# A minibinder against a DUF559 domain: helix face and charged rim

This site asks a binder to do two kinds of chemistry side by side. A target helix presents tryptophan, isoleucine and a run of alanines, a largely nonpolar surface, while charged side chains around it need water or a polar partner. The target is a DUF559 domain-containing protein from Microbacteriaceae, and the binder is a helical protein of 87 residues.

Target sequence: MDAGRRAGAPKLRAALATIRVGAMSPLETDLRLALVDAHLPEPELDVEIRDSRGHLVAIADCAYPERRIVIEAEGDHHRTDAAQWARDIERAAALASLGWDVVRATSAHIRGWDRRVVRMVRAALARSG

Starting binder: SEEEKAEAVARLFARLYEEAGPAALADADSKLRFIHRVYVAFREGSGPALSEEEFLAVINSGDYDDEALYDFRNLFLDAVIEYVRSQ

Computed backbone of the complex, before any changes:
């Protein structure tokens, strides 16, 4: 009985993940394509990262969970206020404290002709090996 | 270069955080004042730095046409990540 009611939370999370994927920015799409075109492992999308108590810490745009690597596209920045800066600091610190290597990639890293994001992710993969 | 800037901000973050202690990041106001302190140290010798009030006003406007401030935000977040991983 309780298993059926508890299943509602995973269904809600699945629906939210589906909505998020359907609303992914062009920059996030370009990030994924850059990694795939460079023959890097296919990243997982919208990865939930939880602390030891099971509390949700973050939902990562792209990740390699087996390697504890998060890849974040840094796109829309014109709406960042002081409260969002504080939250971004908390998120970055929490992910790092859980042992995740966080690769923050800007539009220039992803879309630049030299595709620096590929080198950044390769370096993270090498560190995790 | 970007690498040199990242190393500089990471060193400044670590030094200033060790001096200030965990209270520097305990709440939103403390975080903002600490971010500004690192910003001022990073800007030393490069020209006038924004005052705390000016810094907050630019951040709260969301106007990142000031590329130097946007670049600093990214460097600061990377410095936080580096510091936590080094502990």
């Amino acid at each position: 009985m309780d298993a059926g009611r508890r299943a509602g939370a995973p269904k809600l999370r699945a629906a939210l993940a589906t909505i998020r994927v359907g609303a992914m920015s062009p920059l996030e799409t370009d990030l994924r394509l850059a990694l795939v075109d460079a023959h890097l492992p296919e990243p997982e999308l919208d990865v939930e990262i939880r602390d030891s108590r099971g509390h949700l810490v973050a939902i990562a745009d792209c990740a390699y969970p087996e390697r504890r690597i998060v890849i974040e596209a840094e796109g829309d920045h014109h709406r960042t206020d002081a409260a969002q800066w504080a939250r971004d600091i908390e998120r970055a610190a929490a992910l790092a404290s859980l042992g995740w290597d966080v690769v923050r990639a800007t539009s220039a890293h992803i879309r630049g002709w030299d595709r620096r994001v590929v080198r950044m992710v390769r370096a993270a993969l090498a560190r995790s090996g | 270069s970007e690498e040199e800037k990242a190393e500089a901000v990471a060193r400044l973050f670590a030094r200033l955080y060790e001096e200030a202690g965990p209270a520097a990041l305990a709440d939103a106001d403390s975080k903002l004042r600490f971010i500004h302190r690192v910003y001022v140290a990073f800007r030393e010798g490069s020209g006038p730095a924004l005052s705390e009030e000016e810094f907050l006003a630019v951040i709260n406007s969301g106007d990142y046409d000031d590329e130097a401030l946007y670049d600093f935000r990214n460097l600061f977040l990377d410095a936080v990540i580096e510091y936590v991983r080094s502990q």

Nothing here is measured: the structures and all effects on binding are computed predictions. Mutations are always in the binder, and each variant is made from and compared with the parent, the best design up to that point.

## Around the target's Trp85 and Ile89

Arg73His changes a helix 5 residue that lies against the target's Trp85 and forms salt bridges with its Glu74 and Asp88, close to the like charge of its Arg104. Scoring the mutation suggests essentially unchanged binding, and the parent stays. The histidine keeps the Trp85 contact and hydrogen-bonds to Asp88, while binder Asn74 loses a backbone hydrogen bond to Arg104. Relief from charge repulsion may offset the lost salt bridges.

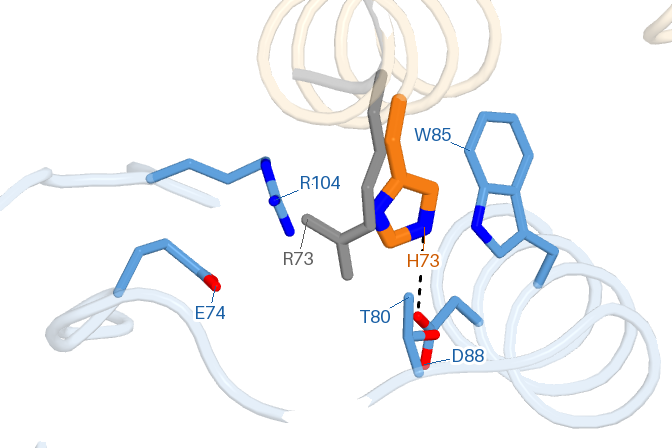
Arg73His beside target Glu74, Trp85, Asp88 and Arg104, with the old side chain gray, the new one orange and target residues blue. These views use one predicted model apiece and draw its polar contacts as dashes; the text goes by what most predictions agree on, which may be fewer bonds.

Ala28Leu, Ile35Leu and Phe55Asn come together. In the parent, Ala28 grazes the target's Ala86, Ile35 rests on its Trp85 and Ile89, and Phe55 also meets that tryptophan. What the trio does, basically, is sharply reduce predicted binding. No reliable bound structure emerges. Losing an aromatic neighbor of Trp85 could matter, but so could reshaping helix 3.

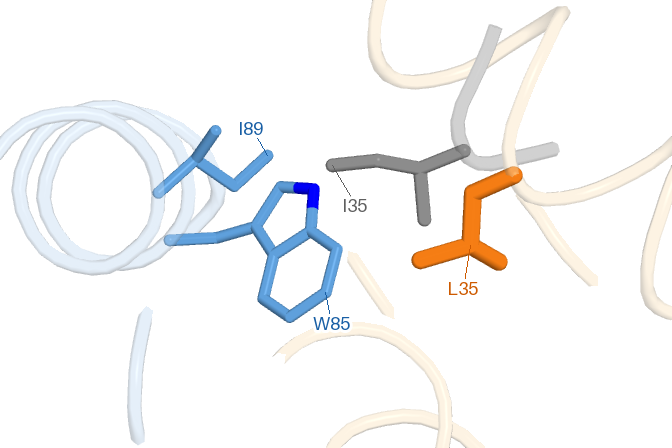
Ile35Leu with target Trp85 and Ile89.

Lys31Phe replaces a helix 3 lysine that lies along the target's Ala86, Ile89 and Glu90 and pairs with the glutamate's charge. For predicted binding, it is very harmful. The binder cannot be placed with confidence; a rigid ring may be too bulky for a spot that a flexible chain can fit.

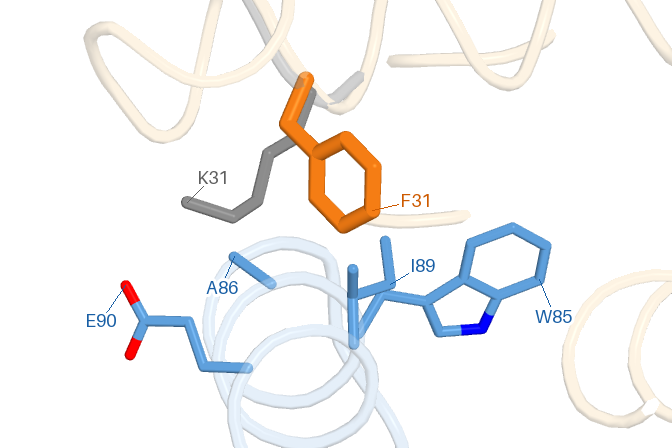
Lys31Phe overlaid on the parent's pose, near target Ala86, Ile89 and Glu90.

The next variant combines Ile35Glu, Ile59Arg and Arg85Gln. Both isoleucines contact the target's Trp85, with Ile35 also reaching its Ile89 and Ile59 its Asp81 and Ala82. Binder Arg85 lies against target Asp101. The binder bearing these mutations is predicted to underperform the parent badly. Its pose is uncertain, plausibly because charges now sit where hydrocarbon covered the tryptophan.

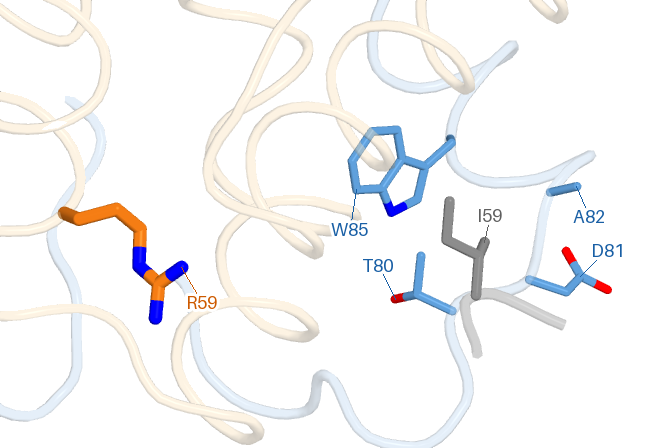
Ile59Arg overlaid on the parent's pose, near target Asp81, Ala82 and Trp85.

Leu32Asn, Phe55Tyr and Asp78Trp alter, respectively, a contact with the target's Ala82, a contact with its Trp85 and a salt bridge to its Arg104. Scoring the set suggests much poorer binding. No dependable complex results, and the added polarity on the nonpolar face cannot be separated from the lost charge pair.

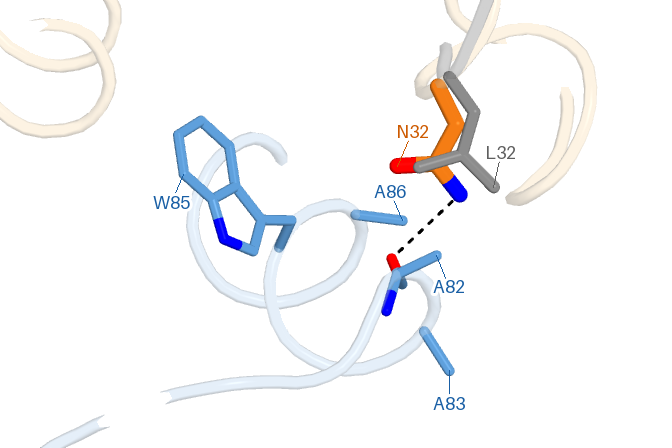
Leu32Asn with target Ala82, Trp85 and Ala86.

## The alanine patch and neighboring strand

Val80Ile adds a carbon to a helix 5 side chain that touches only the target's Ala93. What it does, basically, is give predicted binding a large boost, and this variant becomes the parent. Ile80 spans target Ile89, Ala92 and Ala93. Alanines leave room above a helix, and the longer side chain probably fills it.

The rest of the interface adjusts too. Binder Leu32 gains contact with target Ala86, binder Leu69 with target Trp85, and binder Leu77 with target Ala92. Binder Tyr70 leaves target His77, binder Val84 leaves target Ala93, and the backbone hydrogen bond from binder Asn74 to target Arg104 disappears.

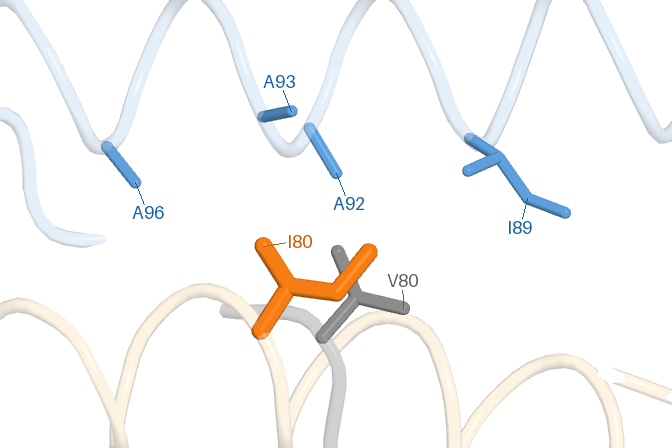
Val80Ile with target Ile89, Ala92, Ala93 and Ala96.

Leu25Phe, Asn60Asp and Ile81His are tried on this parent. Leu25 just reaches the target's Ile89, Asn60 hydrogen-bonds to the backbone of its Ala82, and Ile81 covers its Ala92, Ala96 and Val102. For predicted binding, the combination is harmful.

Phe25 now presses on Ile89, and His81 gives up Ala92 while hydrogen-bonding to the backbone of target Trp100. Asp60 loses its hydrogen bond and sits at the fringe of target Asp81, a like charge. Binder Gly62 and Tyr64 gain hydrogen bonds to the target's loop backbone and binder Phe76 meets target Trp85, but binder Lys31 loses its packing. The new contacts apparently do not repay the losses.

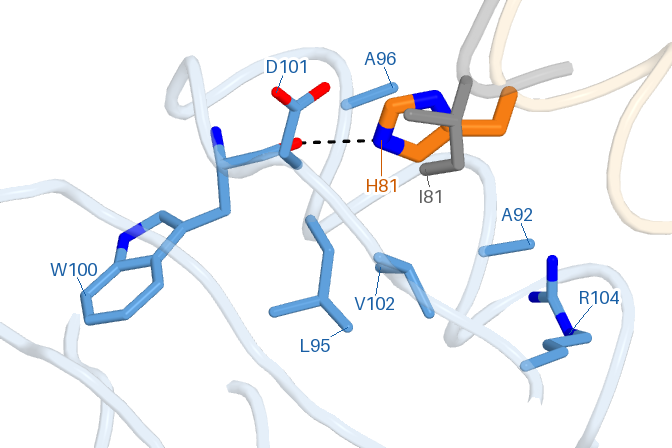
Ile81His with target Ala92, Ala96, Trp100 and Val102.

## Helix 5 and the charged rim

Lys31Arg, Asp78Glu and Arg85Glu follow. Lys31 lies on the target's Ala86, Ile89 and Glu90, and Asp78 pairs with its Arg104. Binder Arg85 now forms a salt bridge with target Asp101, near target Arg127. The binder bearing all three is expected to fall far short of the parent. It has no trustworthy pose. Reversing the charge facing Asp101 is a natural suspect, though the two conservative swaps could also contribute.

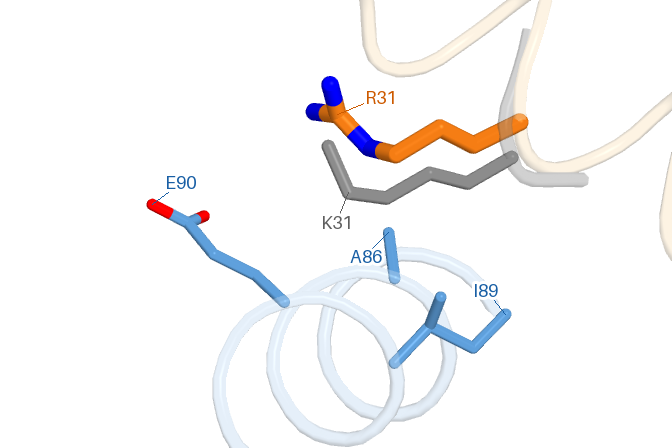
Lys31Arg overlaid on the parent's pose, near target Ala86, Ile89 and Glu90.

Leu69Arg changes a helix 5 leucine that rests on the target's Trp85. Scoring it suggests far poorer binding. The model finds no convincing placement. Although target acids lie nearby, this position appears to need nonpolar packing more than a long, charged side chain.

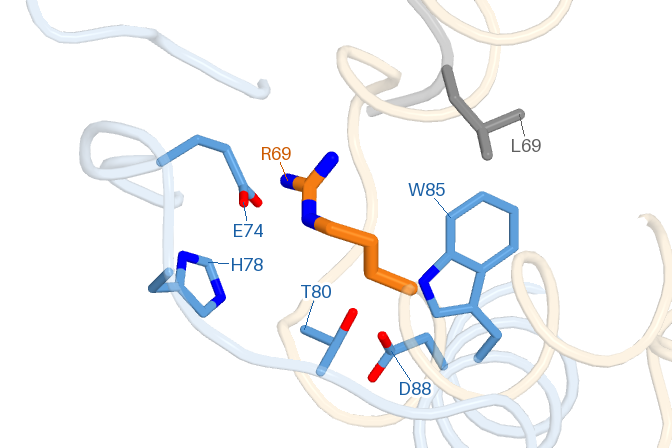
Leu69Arg overlaid on the parent's pose, near target Glu74, Trp85 and Asp88.

Leu56Tyr, Glu67Asn and Leu77Phe form the next variant. Leu56 brushes the target's Ala82, Glu67 has no consistent partner, and Leu77 nestles among the target's Asp88, Ile89, Ala92 and Arg104. What these mutations do, basically, is cut predicted binding severely. The bound arrangement is unresolved; a ring may crowd the enclosed space at position 77.

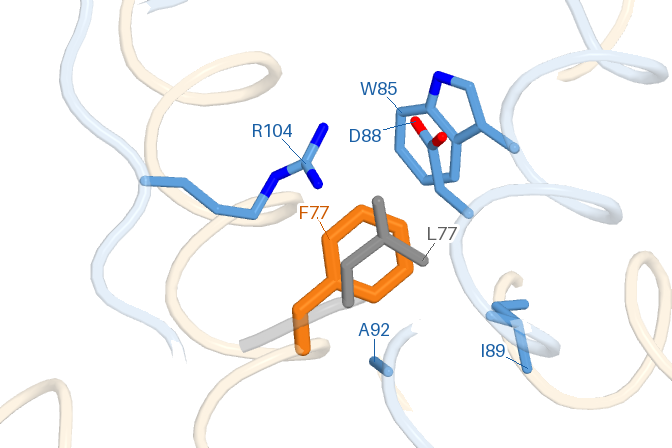
Leu77Phe with target Asp88, Ile89, Ala92 and Arg104.

Leu25Lys, Leu77His and Arg85Leu change that same enclosed leucine, along with the light contact to target Ile89 and the salt bridge to target Asp101. For predicted binding, the set is strongly harmful, leaving no credible pose. Both rings tried at position 77 accompany large losses, consistent with a preference for leucine's shape, but neither is tested alone.

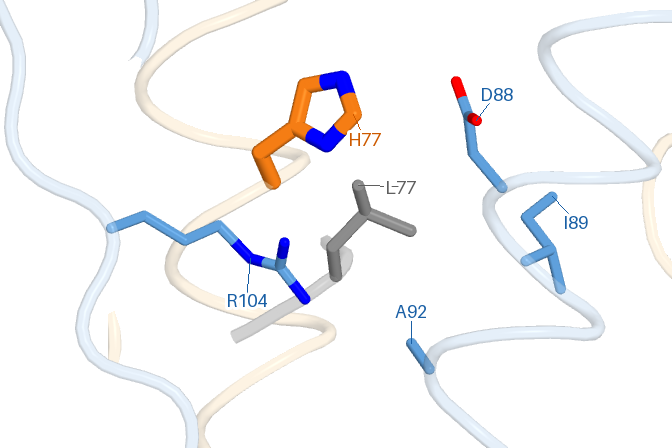
Leu77His overlaid on the parent's pose, near target Asp88, Ile89, Ala92 and Arg104.

Glu2His, Tyr70Ile and Asp78Tyr all involve polar contacts. Glu2 and Asp78 pair with the target's Arg116 and Arg104, respectively, while Tyr70 hydrogen-bonds to its Glu74 and leans on its His78. The binder bearing these mutations is predicted to do much worse than the parent. Its position cannot be established, perhaps because so much polar complementarity goes at once.

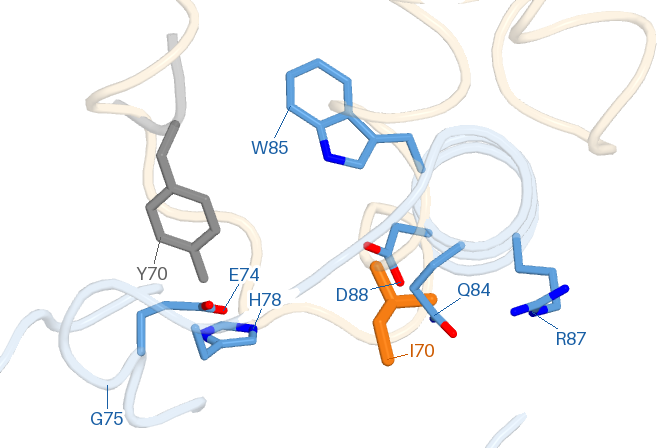
Tyr70Ile overlaid on the parent's pose, near target Glu74, His78 and Trp85.

## Helices 1 and 3 and the edge by the target's Arg104

Glu2Thr, Ala28Met and Leu32Phe replace the partner of target Arg116, an alanine that skims target Ala86, and a leucine that covers target Ala82 and Ala86. Scoring them suggests a steep drop in binding. No well-defined complex forms in the model. Enlarging two helix 3 residues may keep that helix from lying close to the target.

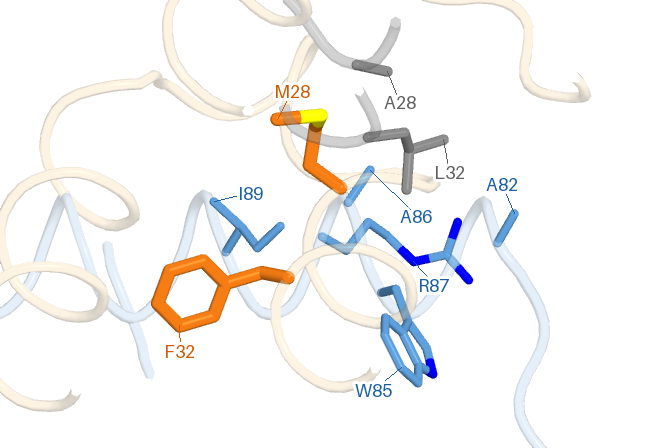
Leu32Phe and Ala28Met overlaid on the parent's pose, near target Ala82, Trp85 and Ala86.

Asn74Gln lengthens a binder residue that makes only glancing contact with the target's Glu74 and Arg104. What it does, basically, is greatly reduce predicted binding. The glutamine touches the same residues just as lightly, so local contacts do not explain the result. However, binder Leu32, Leu69 and Leu77 lose the very contacts they gained with Val80Ile, which suggests a shift in how the binder sits.

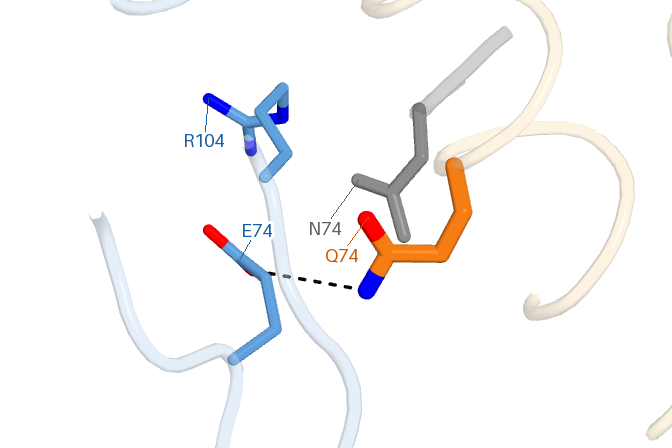
Asn74Gln with target Glu74 and Arg104.

Leu56Phe, Glu67Phe and Asp78Trp put aromatic rings in place of a marginal contact with target Ala82, a loop residue with no regular partner, and the salt bridge to target Arg104. For predicted binding, they are very damaging, and the pose is again unreliable. Every variant that replaces Asp78 is predicted to fare badly, though each carries other mutations.

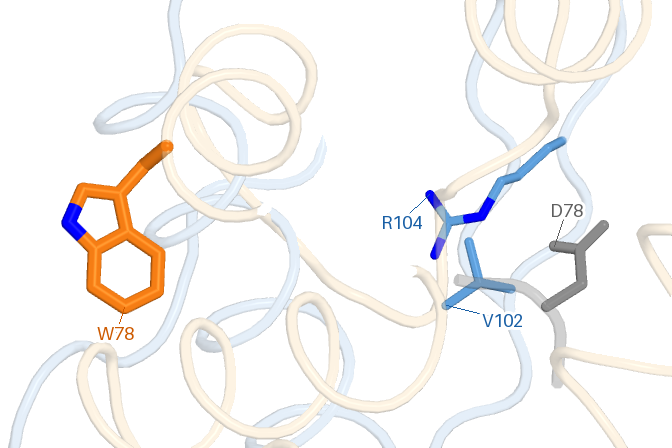
Asp78Trp overlaid on the parent's pose, near target Val102 and Arg104.

Glu2Arg, Lys5Glu and Lys31Ser are made together. Glu2 pairs with the target's Arg116, Lys5 has no lasting target contact, and Lys31 lies across the target's Ala86, Ile89 and Glu90. The binder bearing them is predicted to outperform the parent, and all three are kept.

Neither Arg2 nor Glu5 holds a steady contact with the target, and Ser31 touches only Ile89. Binder Glu3 now supplies the salt bridge to Arg116. A small residue at position 31 may ease crowding, which would fit the losses in the phenylalanine and arginine variants, but the gain cannot be assigned to any one mutation.

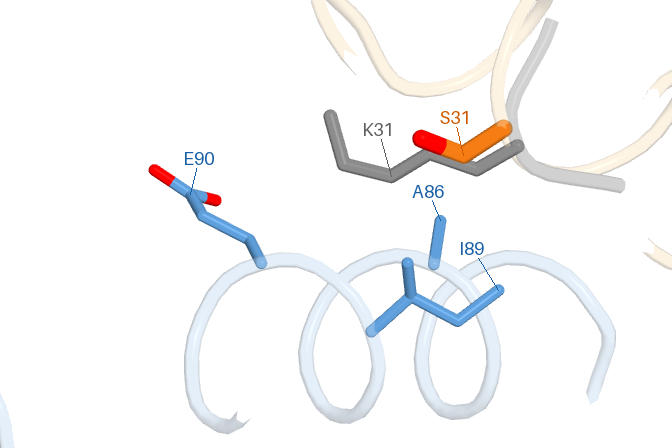
Lys31Ser with target Ala86, Ile89 and Glu90.

## The whole interface

The best design carries Val80Ile, Glu2Arg, Lys5Glu and Lys31Ser. Its modelled interface is confident, and it is predicted to bind far better than the starting binder.

Final binder: SREEEAEAVARLFARLYEEAGPAALADADSSLRFIHRVYVAFREGSGPALSEEEFLAVINSGDYDDEALYDFRNLFLDAIIEYVRSQ

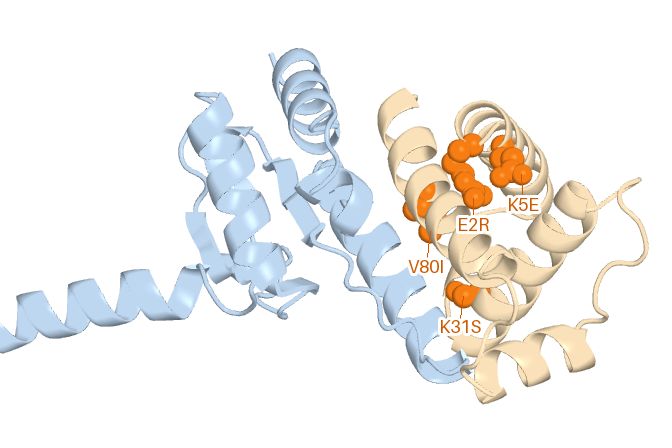
The final complex, with the target pale blue, the binder pale orange and side chains that differ from the start shown as orange spheres.

The predictions favor close aliphatic packing along the target helix. Binder Ile35, Ile59 and Leu69 surround target Trp85, while binder Leu32 covers target Ala82 and Ala86. Binder Phe76, Leu77, Ile80, Ile81 and Val84 cover the stretch from target Ile89 to Ala96. Single mutations give the clearest support for isoleucine at 80, leucine rather than arginine at 69, and asparagine rather than glutamine at 74.

At the rim, the favored design keeps binder Asp78 opposite target Arg104, binder Arg85 opposite target Asp101, an acid near target Arg116, and binder Tyr70 against target Glu74 and His78. Binder position 73 accepts arginine or histidine next to target Asp88, and position 31 accommodates serine. The predictions argue against a bulky ring at 31 and charged replacements for the aliphatic residues around the target's Trp85. More tentatively, since these come only in combinations, they disfavor rings at 32 or 77 and any replacement of Asp78.